# Substitutions in a nanobody designed against a uracil-DNA glycosylase-like domain

The target is a uracil-DNA glycosylase-like domain-containing protein.

Target sequence: MCHYQKGTKNEVAFVFSCPGAAEEAANKPAAGRTGNNLQQLLNILSKKYGEKIEWSREAITITNAWSHIEHRKLTGRTEATVREVLTEENLTRLEAELRPVEGLVITSGGMAALAVNALKSAGRIHNEVKVLHIRHLGLRALNQIKVDVRGEPILSVADQLAKDHSLSSPQAGRENTMKRLEVVAAEIGKELIIHEL

Starting nanobody, numbered sequentially along its chain: EVQLVESGGGLVQAGGSLRLSCVASGITISNSFMAWYRQPPGNERDWVATIEGSDTDYADSVKGRFTVSRDNAKNTLYLQMNSLEPEDTATYYCWDVFRNIWGQGTLVTVSS

Co-folded model of the target and the binder:
Amino acid sequence: MCHYQKGTKNEVAFVFSCPGAAEEAANKPAAGRTGNNLQQLLNILSKKYGEKIEWSREAITITNAWSHIEHRKLTGRTEATVREVLTEENLTRLEAELRPVEGLVITSGGMAALAVNALKSAGRIHNEVKVLHIRHLGLRALNQIKVDVRGEPILSVADQLAKDHSLSSPQAGRENTMKRLEVVAAEIGKELIIHEL
Amino acid sequence: EVQLVESGGGLVQAGGSLRLSCVASGITISNSFMAWYRQPPGNERDWVATIEGSDTDYADSVKGRFTVSRDNAKNTLYLQMNSLEPEDTATYYCWDVFRNIWGQGTLVTVSS
Repeated sequence: MCHYQKGTKNEVAFVFSCPGAAEEAANKPAAGRTGNNLQQLLNILSKKYGEKIEWSREAITITNAWSHIEHRKLTGRTEATVREVLTEENLTRLEAELRPVEGLVITSGGMAALAVNALKSAGRIHNEVKVLHIRHLGLRALNQIKVDVRGEPILSVADQLAKDHSLSSPQAGRENTMKRLEVVAAEIGKELIIHEL
Repeated sequence: EVQLVESGGGLVQAGGSLRLSCVASGITISNSFMAWYRQPPGNERDWVATIEGSDTDYADSVKGRFTVSRDNAKNTLYLQMNSLEPEDTATYYCWDVFRNIWGQGTLVTVSS
């Protein structure tokens, strides 16, 4: 399915906005650049918080606030509207997909947060399930993170290349993305510690 | 601490206008996914409008009459409400969707 993958474990779900062209081509959720960033995030979480939770892509549930494929070539848009996402039909679908999840629901971006909070406010997510909202895993949203987990500035690609002439521009970019994903992982890790998950 | 505080509610006659304000403190809302909701007396909270960046969306019942906007310099979200009807009577709430933070609400009463 382009919008949904039921995990082999019931501990964690990630909720994204909707499937696009990459998800259509791959016939799975969270493909393309978002999928690459998700995989990197899961690798960090596995190393740092893997004692009680299996963070493999297969173990987690992955779904979307909107189940239909949206991209410019197919539908002329990249997201559904708030009205569409909040329909009872769509919320019932998302509720059913999240029902097996027992620990943590993580939303990525505003549309996913809106949909999951609509369910939570209506008592349609188990009271014991914790909800955490994180930013989009796309570069535009990640690039807003200017400081790493130690409080140090994340240098621009240009500044990195000036300091280390052996780096390529893609290497410097990947290092910055990794630092930013470490900040996101720390946000998730904080929630895990607070709730003893 | 982080707060959203609504203001600008009051009594207005049908056909009138009000502008609601939602002032954020402890956070910057310039890049946030923000929403307006309303709760009519004796009813559940209903979605009114959203804004993310320059993208806006509205419930059918208010489209064309209400406008959501944001002033980044004042860290404030607005709801301009025109052509008010008695059915618009409600407590209006702003919501930072990403942070899941609600304001305490401001009452709008539209008399016939």

All structures here are computed, and every effect on binding is inferred from the scores of those modelled interfaces, not measured.

## Trial 1. p.Asp57Glu/p.Phe98Tyr/p.Asn100Leu

The binder's Asp57, in CDR2, hydrogen-bonds to the backbone of target Val82. In CDR3, Phe98 grazes target His133 and Ile134, while Asn100 hydrogen-bonds to target Asn117 and rests against His133.

Predicted affinity rises sharply, and the variant becomes the current lead. Glu57 keeps the backbone bond and lies against target Thr81 and Val82; Tyr98 meets Gly110, Ala113 and His133; Leu100 meets Asn117 and Lys120. The binder's Trp95 also gains target Ala118, and its Trp102 touches and hydrogen-bonds to Ser121. Broader packing probably explains the gain, though no single substitution can be credited.

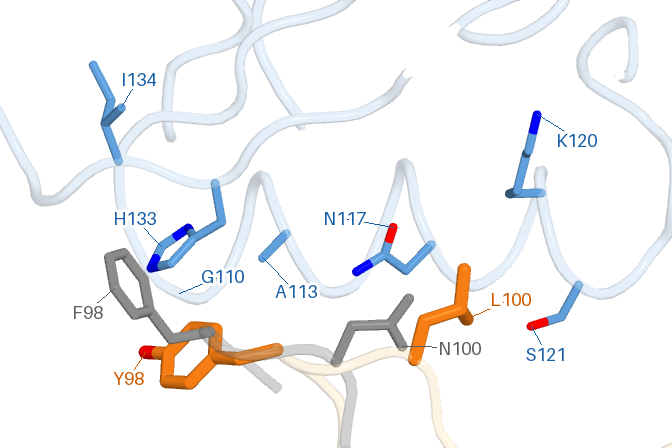
The p.Phe98Tyr/p.Asn100Leu sites, with old side chains in gray, new ones in orange and target residues, including Gly110, Asn117, Lys120 and His133, in blue. These views use one predicted model apiece and draw its polar contacts as dashes; the discussion ignores those that don't recur across predictions.

## Trial 2. p.Ser30Ala/p.Asp55Arg

Neither Ser30 in the binder's CDR1 nor Asp55 in CDR2 has a stable contact with the target.

The pair is predicted to strengthen binding greatly and is carried forward. Ala30 remains out of contact, whereas Arg55 forms a salt bridge with target Glu79. Replacing a negative charge with a positive one near this glutamate is a plausible cause, but neither substitution is tested alone.

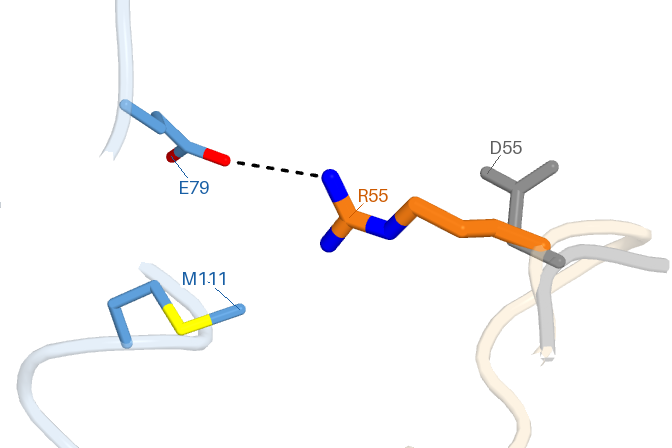
The p.Asp55Arg substitution with target Glu79 and Met111.

## Trial 3. p.Glu52Arg

The binder's Glu52, in CDR2, only brushes target Gly110.

This variant is far inferior by the score. Arg52 pairs with target Glu79, but the nanobody shifts and Arg55 loses that partner. Although binder Glu57 gains hydrogen bonds, Trp95 leaves target Ala118, Val97 leaves Ala113, and binder Lys63 approaches the like-charged target Arg83. The new salt bridge seems merely to replace the old one, at a cost in packing.

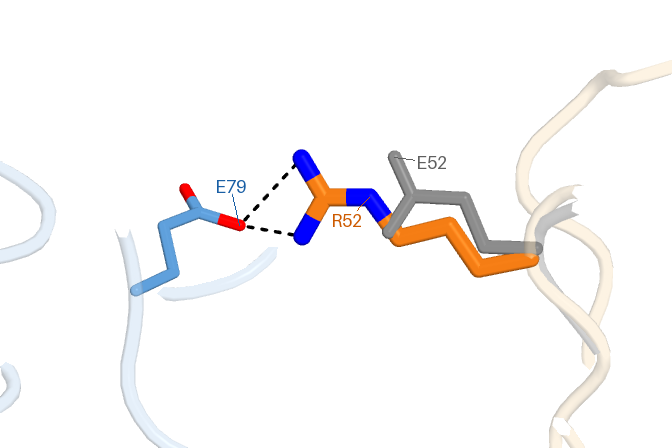
The p.Glu52Arg substitution with target Glu79, the old binder superposed on the new pose.

## Trial 4. p.Phe33Thr/p.Tyr98Ser

The binder's Phe33, in CDR1, sits against target Gly110 and Leu114, and Tyr98 against Gly110, Ala113 and His133.

Predicted affinity falls steeply, and the complex cannot be modelled reliably. Glycine and alanine leave a shallow surface that aromatic rings can cover; two small hydroxyl-bearing residues probably cannot. Their separate costs are unknown.

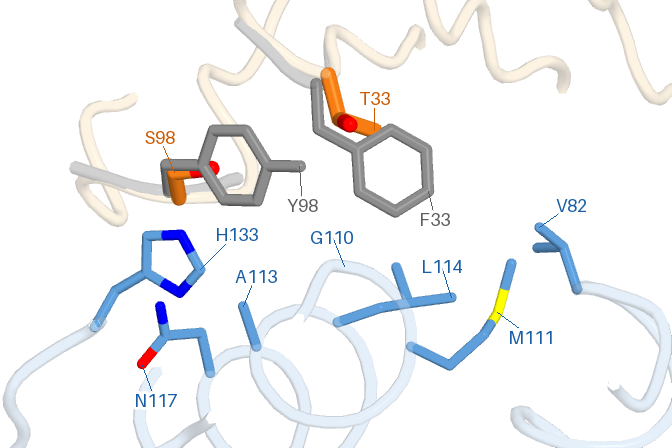
The p.Phe33Thr/p.Tyr98Ser variant overlaid on the earlier pose, with target Gly110, Ala113, Leu114 and His133.

## Trial 5. p.Glu57Asp/p.Leu100Asn

Two binder positions return to their starting residues. Glu57 touches target Thr81 and Val82 and bonds to the latter's backbone; Leu100 lies against Asn117 and Lys120.

The reversal is predicted to be strongly deleterious. Asp57 retains only its packing against Val82. Asn100 touches Asn117 and hydrogen-bonds to target Ser121, but loses Lys120. Glu57 and Leu100 therefore matter as a pair, perhaps through greater reach and more nonpolar surface, respectively.

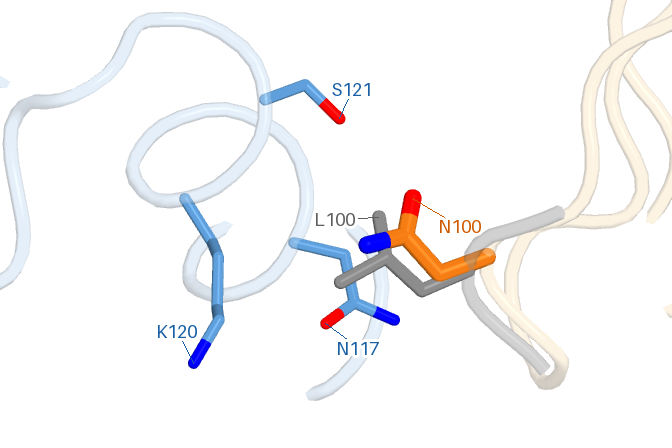
The p.Leu100Asn substitution with target Asn117, Lys120 and Ser121.

## Trial 6. p.Ile29Val

Ile29, in the binder's CDR1, makes no lasting contact with the target.

The substitution is predicted to be neutral, and the current lead keeps Ile29. Val29 is likewise out of contact, so losing a methyl group probably matters little. Binder Arg55 gains a hydrogen bond to the backbone of target Ala80, without evident benefit.

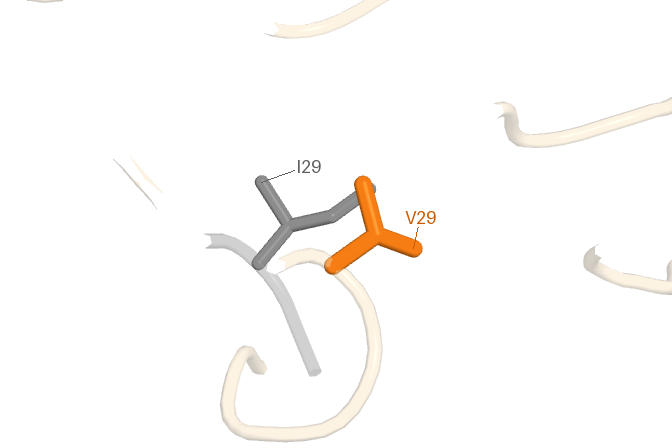
The p.Ile29Val substitution, with no target residue near enough to draw.

## Trial 7. p.Tyr98Lys

The binder's Tyr98 spans target Gly110, Ala113 and His133.

Lysine is superior by the score, and this variant becomes the current lead. Lys98 touches only His133, so the contacts do not explain the gain. Its long, flexible chain may suit this position, and the aromatic ring is evidently dispensable.

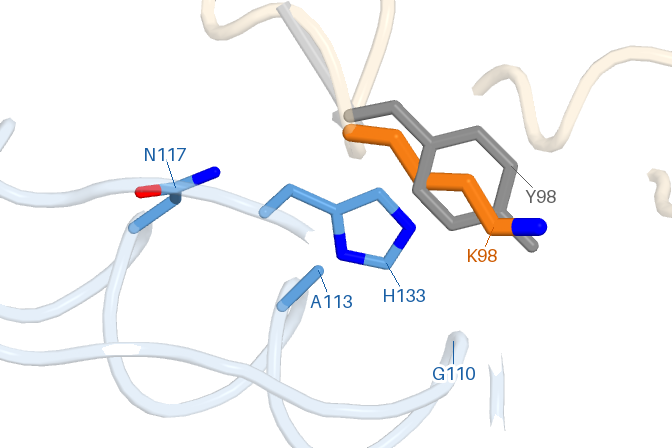
The p.Tyr98Lys substitution with target Gly110, Ala113, Asn117 and His133.

## Trial 8. p.Thr50Ile

The binder's Thr50, in CDR2, rests on target Val82.

Isoleucine is predicted to weaken binding and is not kept. It touches the same valine and finds no new partner. A hydrophobic residue might seem a natural match, but the extra bulk may fit poorly, or the threonine hydroxyl may help in a way the contacts do not reveal.

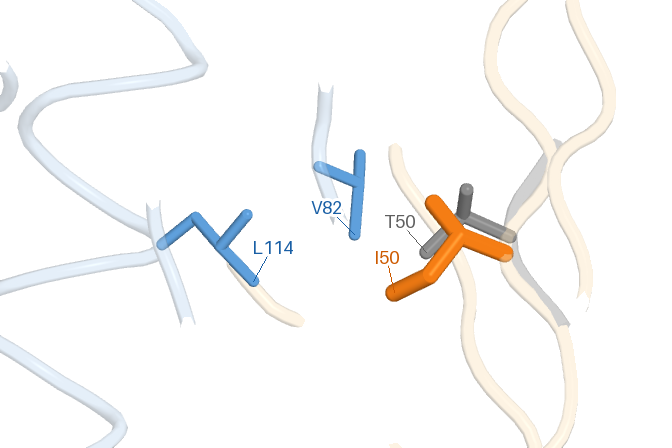
The p.Thr50Ile substitution with target Val82 and Leu114.

## Trial 9. p.Glu57Phe/p.Lys98Leu

The binder's Glu57 combines packing on target Thr81 and Val82 with a bond to the Val82 backbone, while Lys98 rests against His133.

The variant is far inferior by the score and yields no dependable pose. Phenylalanine's side chain cannot replace the hydrogen bond, and leucine lacks lysine's length and charge. Either loss could be responsible.

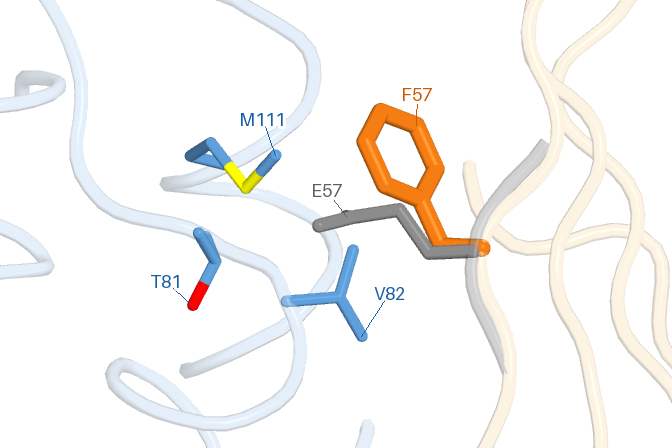
The p.Glu57Phe substitution overlaid on the earlier pose, with target Thr81, Val82 and Met111.

## Trial 10. p.Leu100Glu

The binder's Leu100 lies against Asn117 and Lys120 on a target helix.

With glutamate, predicted affinity drops sharply and the nanobody's placement becomes uncertain. A salt bridge to Lys120 might have been expected, but lysine also offers a hydrocarbon stem. Leucine probably exploits such nonpolar surface, where a carboxylate would be costly to strip of water.

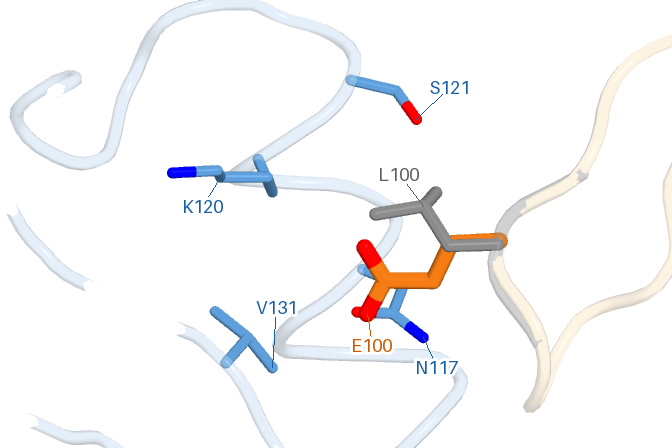
The p.Leu100Glu substitution overlaid on the earlier pose, with target Asn117, Lys120, Ser121 and Val131.

## Trial 11. p.Leu100Thr

The same binder leucine, in contact with target Asn117 and Lys120, gives way to a smaller, uncharged residue.

This substitution is predicted to be severely deleterious, with no trustworthy model of the complex. Charge alone thus cannot account for the preference at position 100. Leucine's nonpolar bulk, which both threonine and glutamate lack, is the likelier requirement.

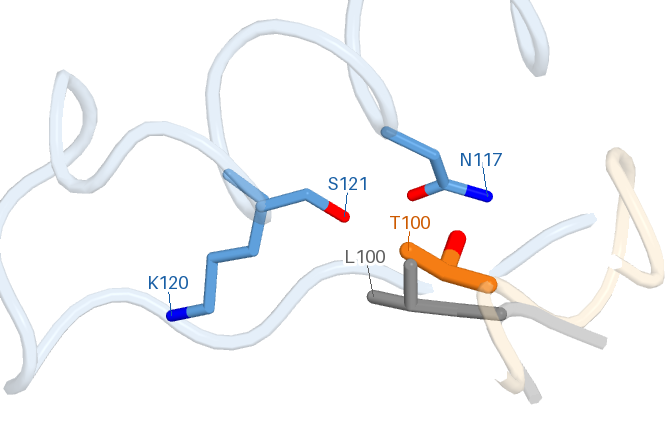
The p.Leu100Thr substitution overlaid on the earlier pose, with target Asn117, Lys120 and Ser121.

## Trial 12. p.Lys98Asn

The binder's Lys98 has target His133 as its partner.

Asparagine is predicted to weaken binding greatly. It loses His133 and just grazes target Gly110, and the nanobody shifts. Binder Phe33 trades Gly110 for Val82 and Met111, and Tyr37 gains Leu114, while Trp47 loses target Arg83 and Glu57 loses Thr81. A side chain long enough to reach His133 may help hold the orientation.

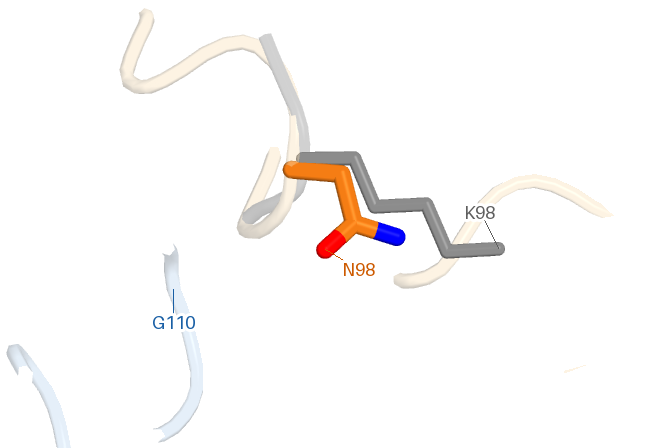
The p.Lys98Asn substitution with target Gly110, the old binder superposed on the new pose.

## Trial 13. p.Glu57Trp/p.Trp95Tyr/p.Leu100Pro

The binder's Glu57 engages target Thr81 and Val82. In CDR3, Trp95 covers target Leu114, Asn117 and Ala118, and Leu100 meets Asn117 and Lys120.

Predicted affinity falls a long way, and no credible pose emerges. Tryptophan removes the carboxylate at 57, tyrosine offers a smaller ring at 95, and proline constrains the loop at 100. These possible causes cannot be separated.

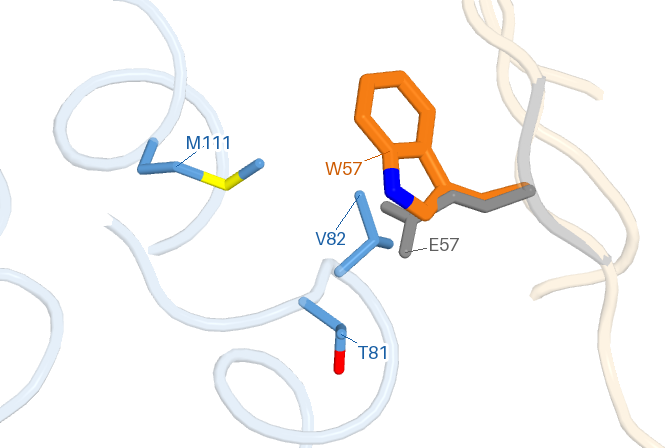
The p.Glu57Trp substitution overlaid on the earlier pose, with target Thr81, Val82 and Met111.

## Trial 14. p.Val97Lys

In the current lead, CDR3 residue Val97 nestles against target Ala113 and Leu114, and its backbone hydrogen-bonds to Asn117.

Lysine here is far inferior by the score, leaving the binding mode unresolved. A long, charged side chain probably cannot fit this nonpolar patch, even though lysine is favored at the very next binder position.

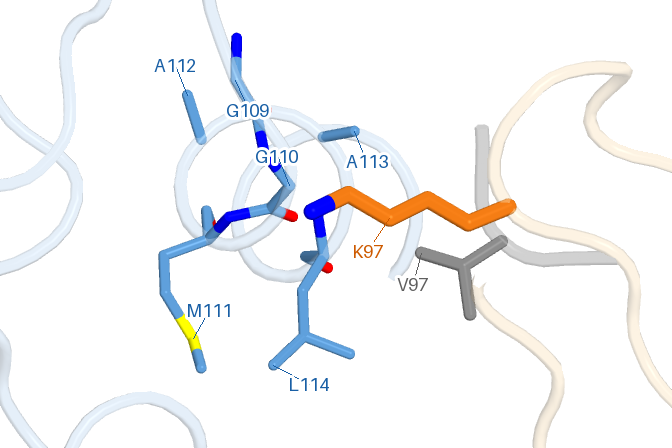
The p.Val97Lys substitution overlaid on the earlier pose, with target residues Gly109 through Leu114.

## Trial 15. p.Arg55Asp/p.Lys98Tyr/p.Leu100Asn

In the current lead, binder Arg55 no longer holds a steady target contact. Lys98 touches target His133, and Leu100 touches Asn117 and Lys120.

Restoring these earlier residues is predicted to be highly deleterious. Asp55 has no steady partner, Tyr98 lies on target Gly109 and Gly110, and Asn100 takes over His133. Binder Glu57 gains hydrogen bonds, but Trp95 loses target Ala118, and the bonds from Val97 to target Asn117 and from Trp102 to Ser121 disappear. A loosened hold on this helix probably contributes, though each substitution's share is unknown.

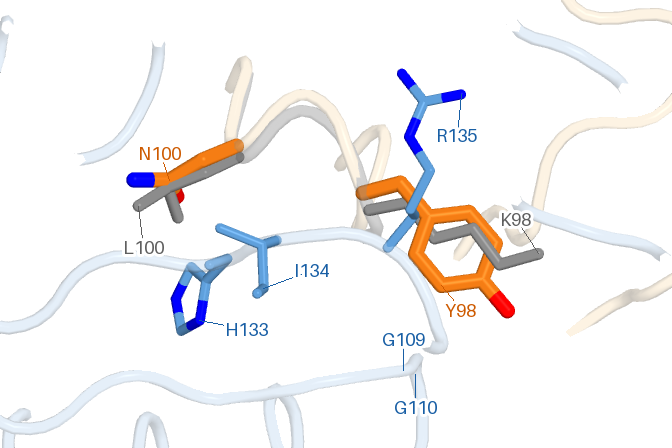
The p.Lys98Tyr/p.Leu100Asn sites with target Gly109, Gly110 and His133, the old binder superposed on the new pose.

## Trial 16. p.Trp95Tyr/p.Lys98Arg

Both substitutions preserve side-chain class. The binder's Trp95 lies across target Leu114, Asn117 and Ala118, and Lys98 against His133.

The pair is predicted to weaken binding severely, and the modelled pose is unreliable. Tyrosine may cover too little of the helix, or arginine's broad tip may fit poorly; neither is tested alone.

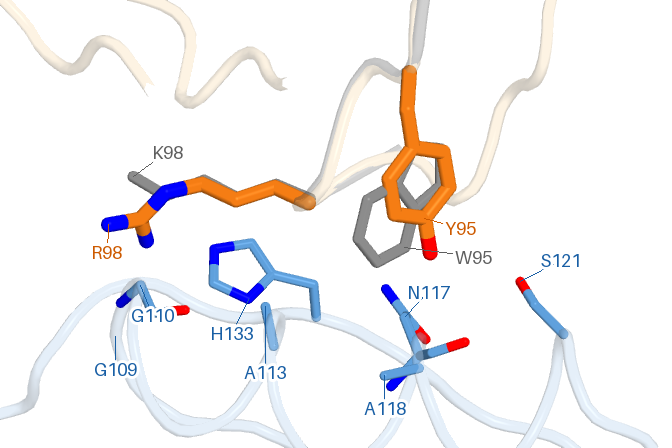
The p.Trp95Tyr/p.Lys98Arg variant overlaid on the earlier pose, with target Ala113, Asn117, Ala118 and His133.

## Trial 17. p.Thr50Gln

The binder's Thr50, which touches target Val82, is exchanged for a longer polar residue.

Predicted affinity plunges, and no convincing complex is obtained. Since nonpolar isoleucine and polar glutamine both fare worse than threonine, limited room is the simplest inference.

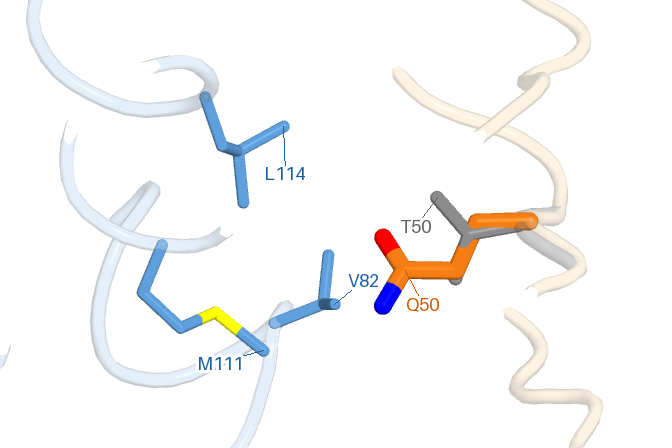
The p.Thr50Gln substitution overlaid on the earlier pose, with target Val82, Met111 and Leu114.

## Trial 18. p.Glu57Ile/p.Trp95His/p.Lys98Asn

The binder's Glu57 contacts target Thr81 and Val82; Trp95 contacts Leu114, Asn117 and Ala118; and Lys98 contacts His133.

By the score, this variant is much inferior, and its pose is undetermined. Asn98 alone was already very costly, so little can be concluded about losing the carboxylate at 57 or shrinking the ring at 95.

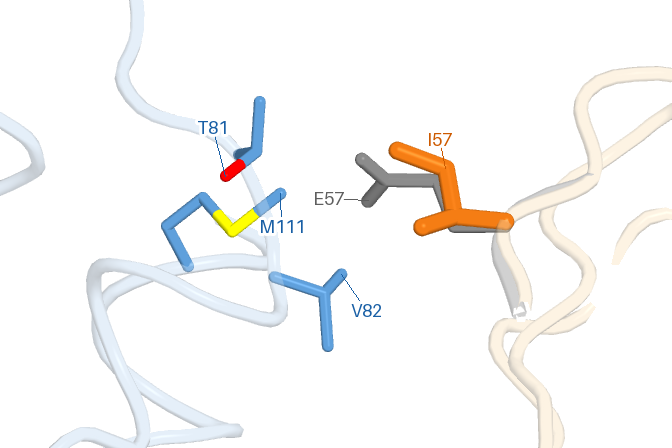
The p.Glu57Ile substitution overlaid on the earlier pose, with target Thr81, Val82 and Met111.

## The final design and what the target favors

The best design is that of trial 7, carrying p.Ser30Ala/p.Asp55Arg/p.Asp57Glu/p.Phe98Lys/p.Asn100Leu. It is far superior to the start by the score, and its interface is predicted with confidence.

Final sequence: EVQLVESGGGLVQAGGSLRLSCVASGITIANSFMAWYRQPPGNERDWVATIEGSRTEYADSVKGRFTVSRDNAKNTLYLQMNSLEPEDTATYYCWDVKRLIWGQGTLVTVSS

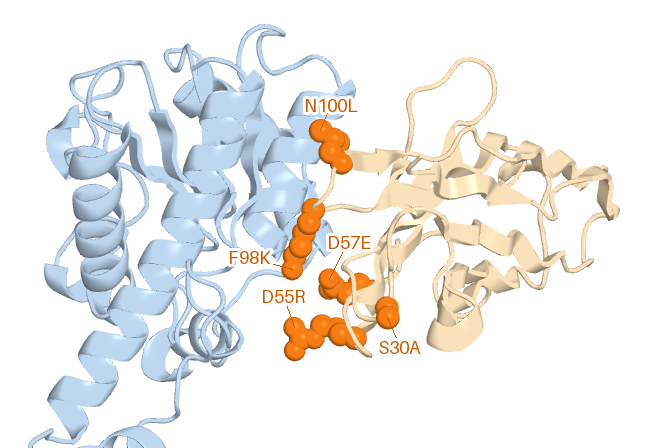
The final complex, with the target in pale blue, the binder in pale orange and side chains that differ from the start as orange spheres.

The predictions favor close packing along the target's helical surface from Gly110 to Ser121, supplied by binder Phe33, Trp95, Val97, Leu100 and Trp102 and supported by hydrogen bonds to target Asn117 and Ser121. Position 97 prefers compact, nonpolar valine to lysine, and position 100 prefers leucine to the polar residues tried. Large aromatics at 33 and 95 seem worth keeping, although they were replaced only in combinations. Beside target His133, position 98 does best with lysine, less well with tyrosine and poorly with short asparagine.

Around target Val82, the models favor a small threonine at binder position 50 and, on evidence from combined substitutions, a glutamate at 57 that reaches the backbone. Framework Trp47, never varied, covers target Val82, Arg83 and Leu86. Arg55 arrives with Ala30 in a beneficial pair, but its salt bridge to target Glu79 does not persist in the final model.

The predictions argue against extra bulk at binder position 50, arginine at 52, lysine at 97, glutamate or threonine at 100, and trading established packing for a new salt bridge or hydrogen bond.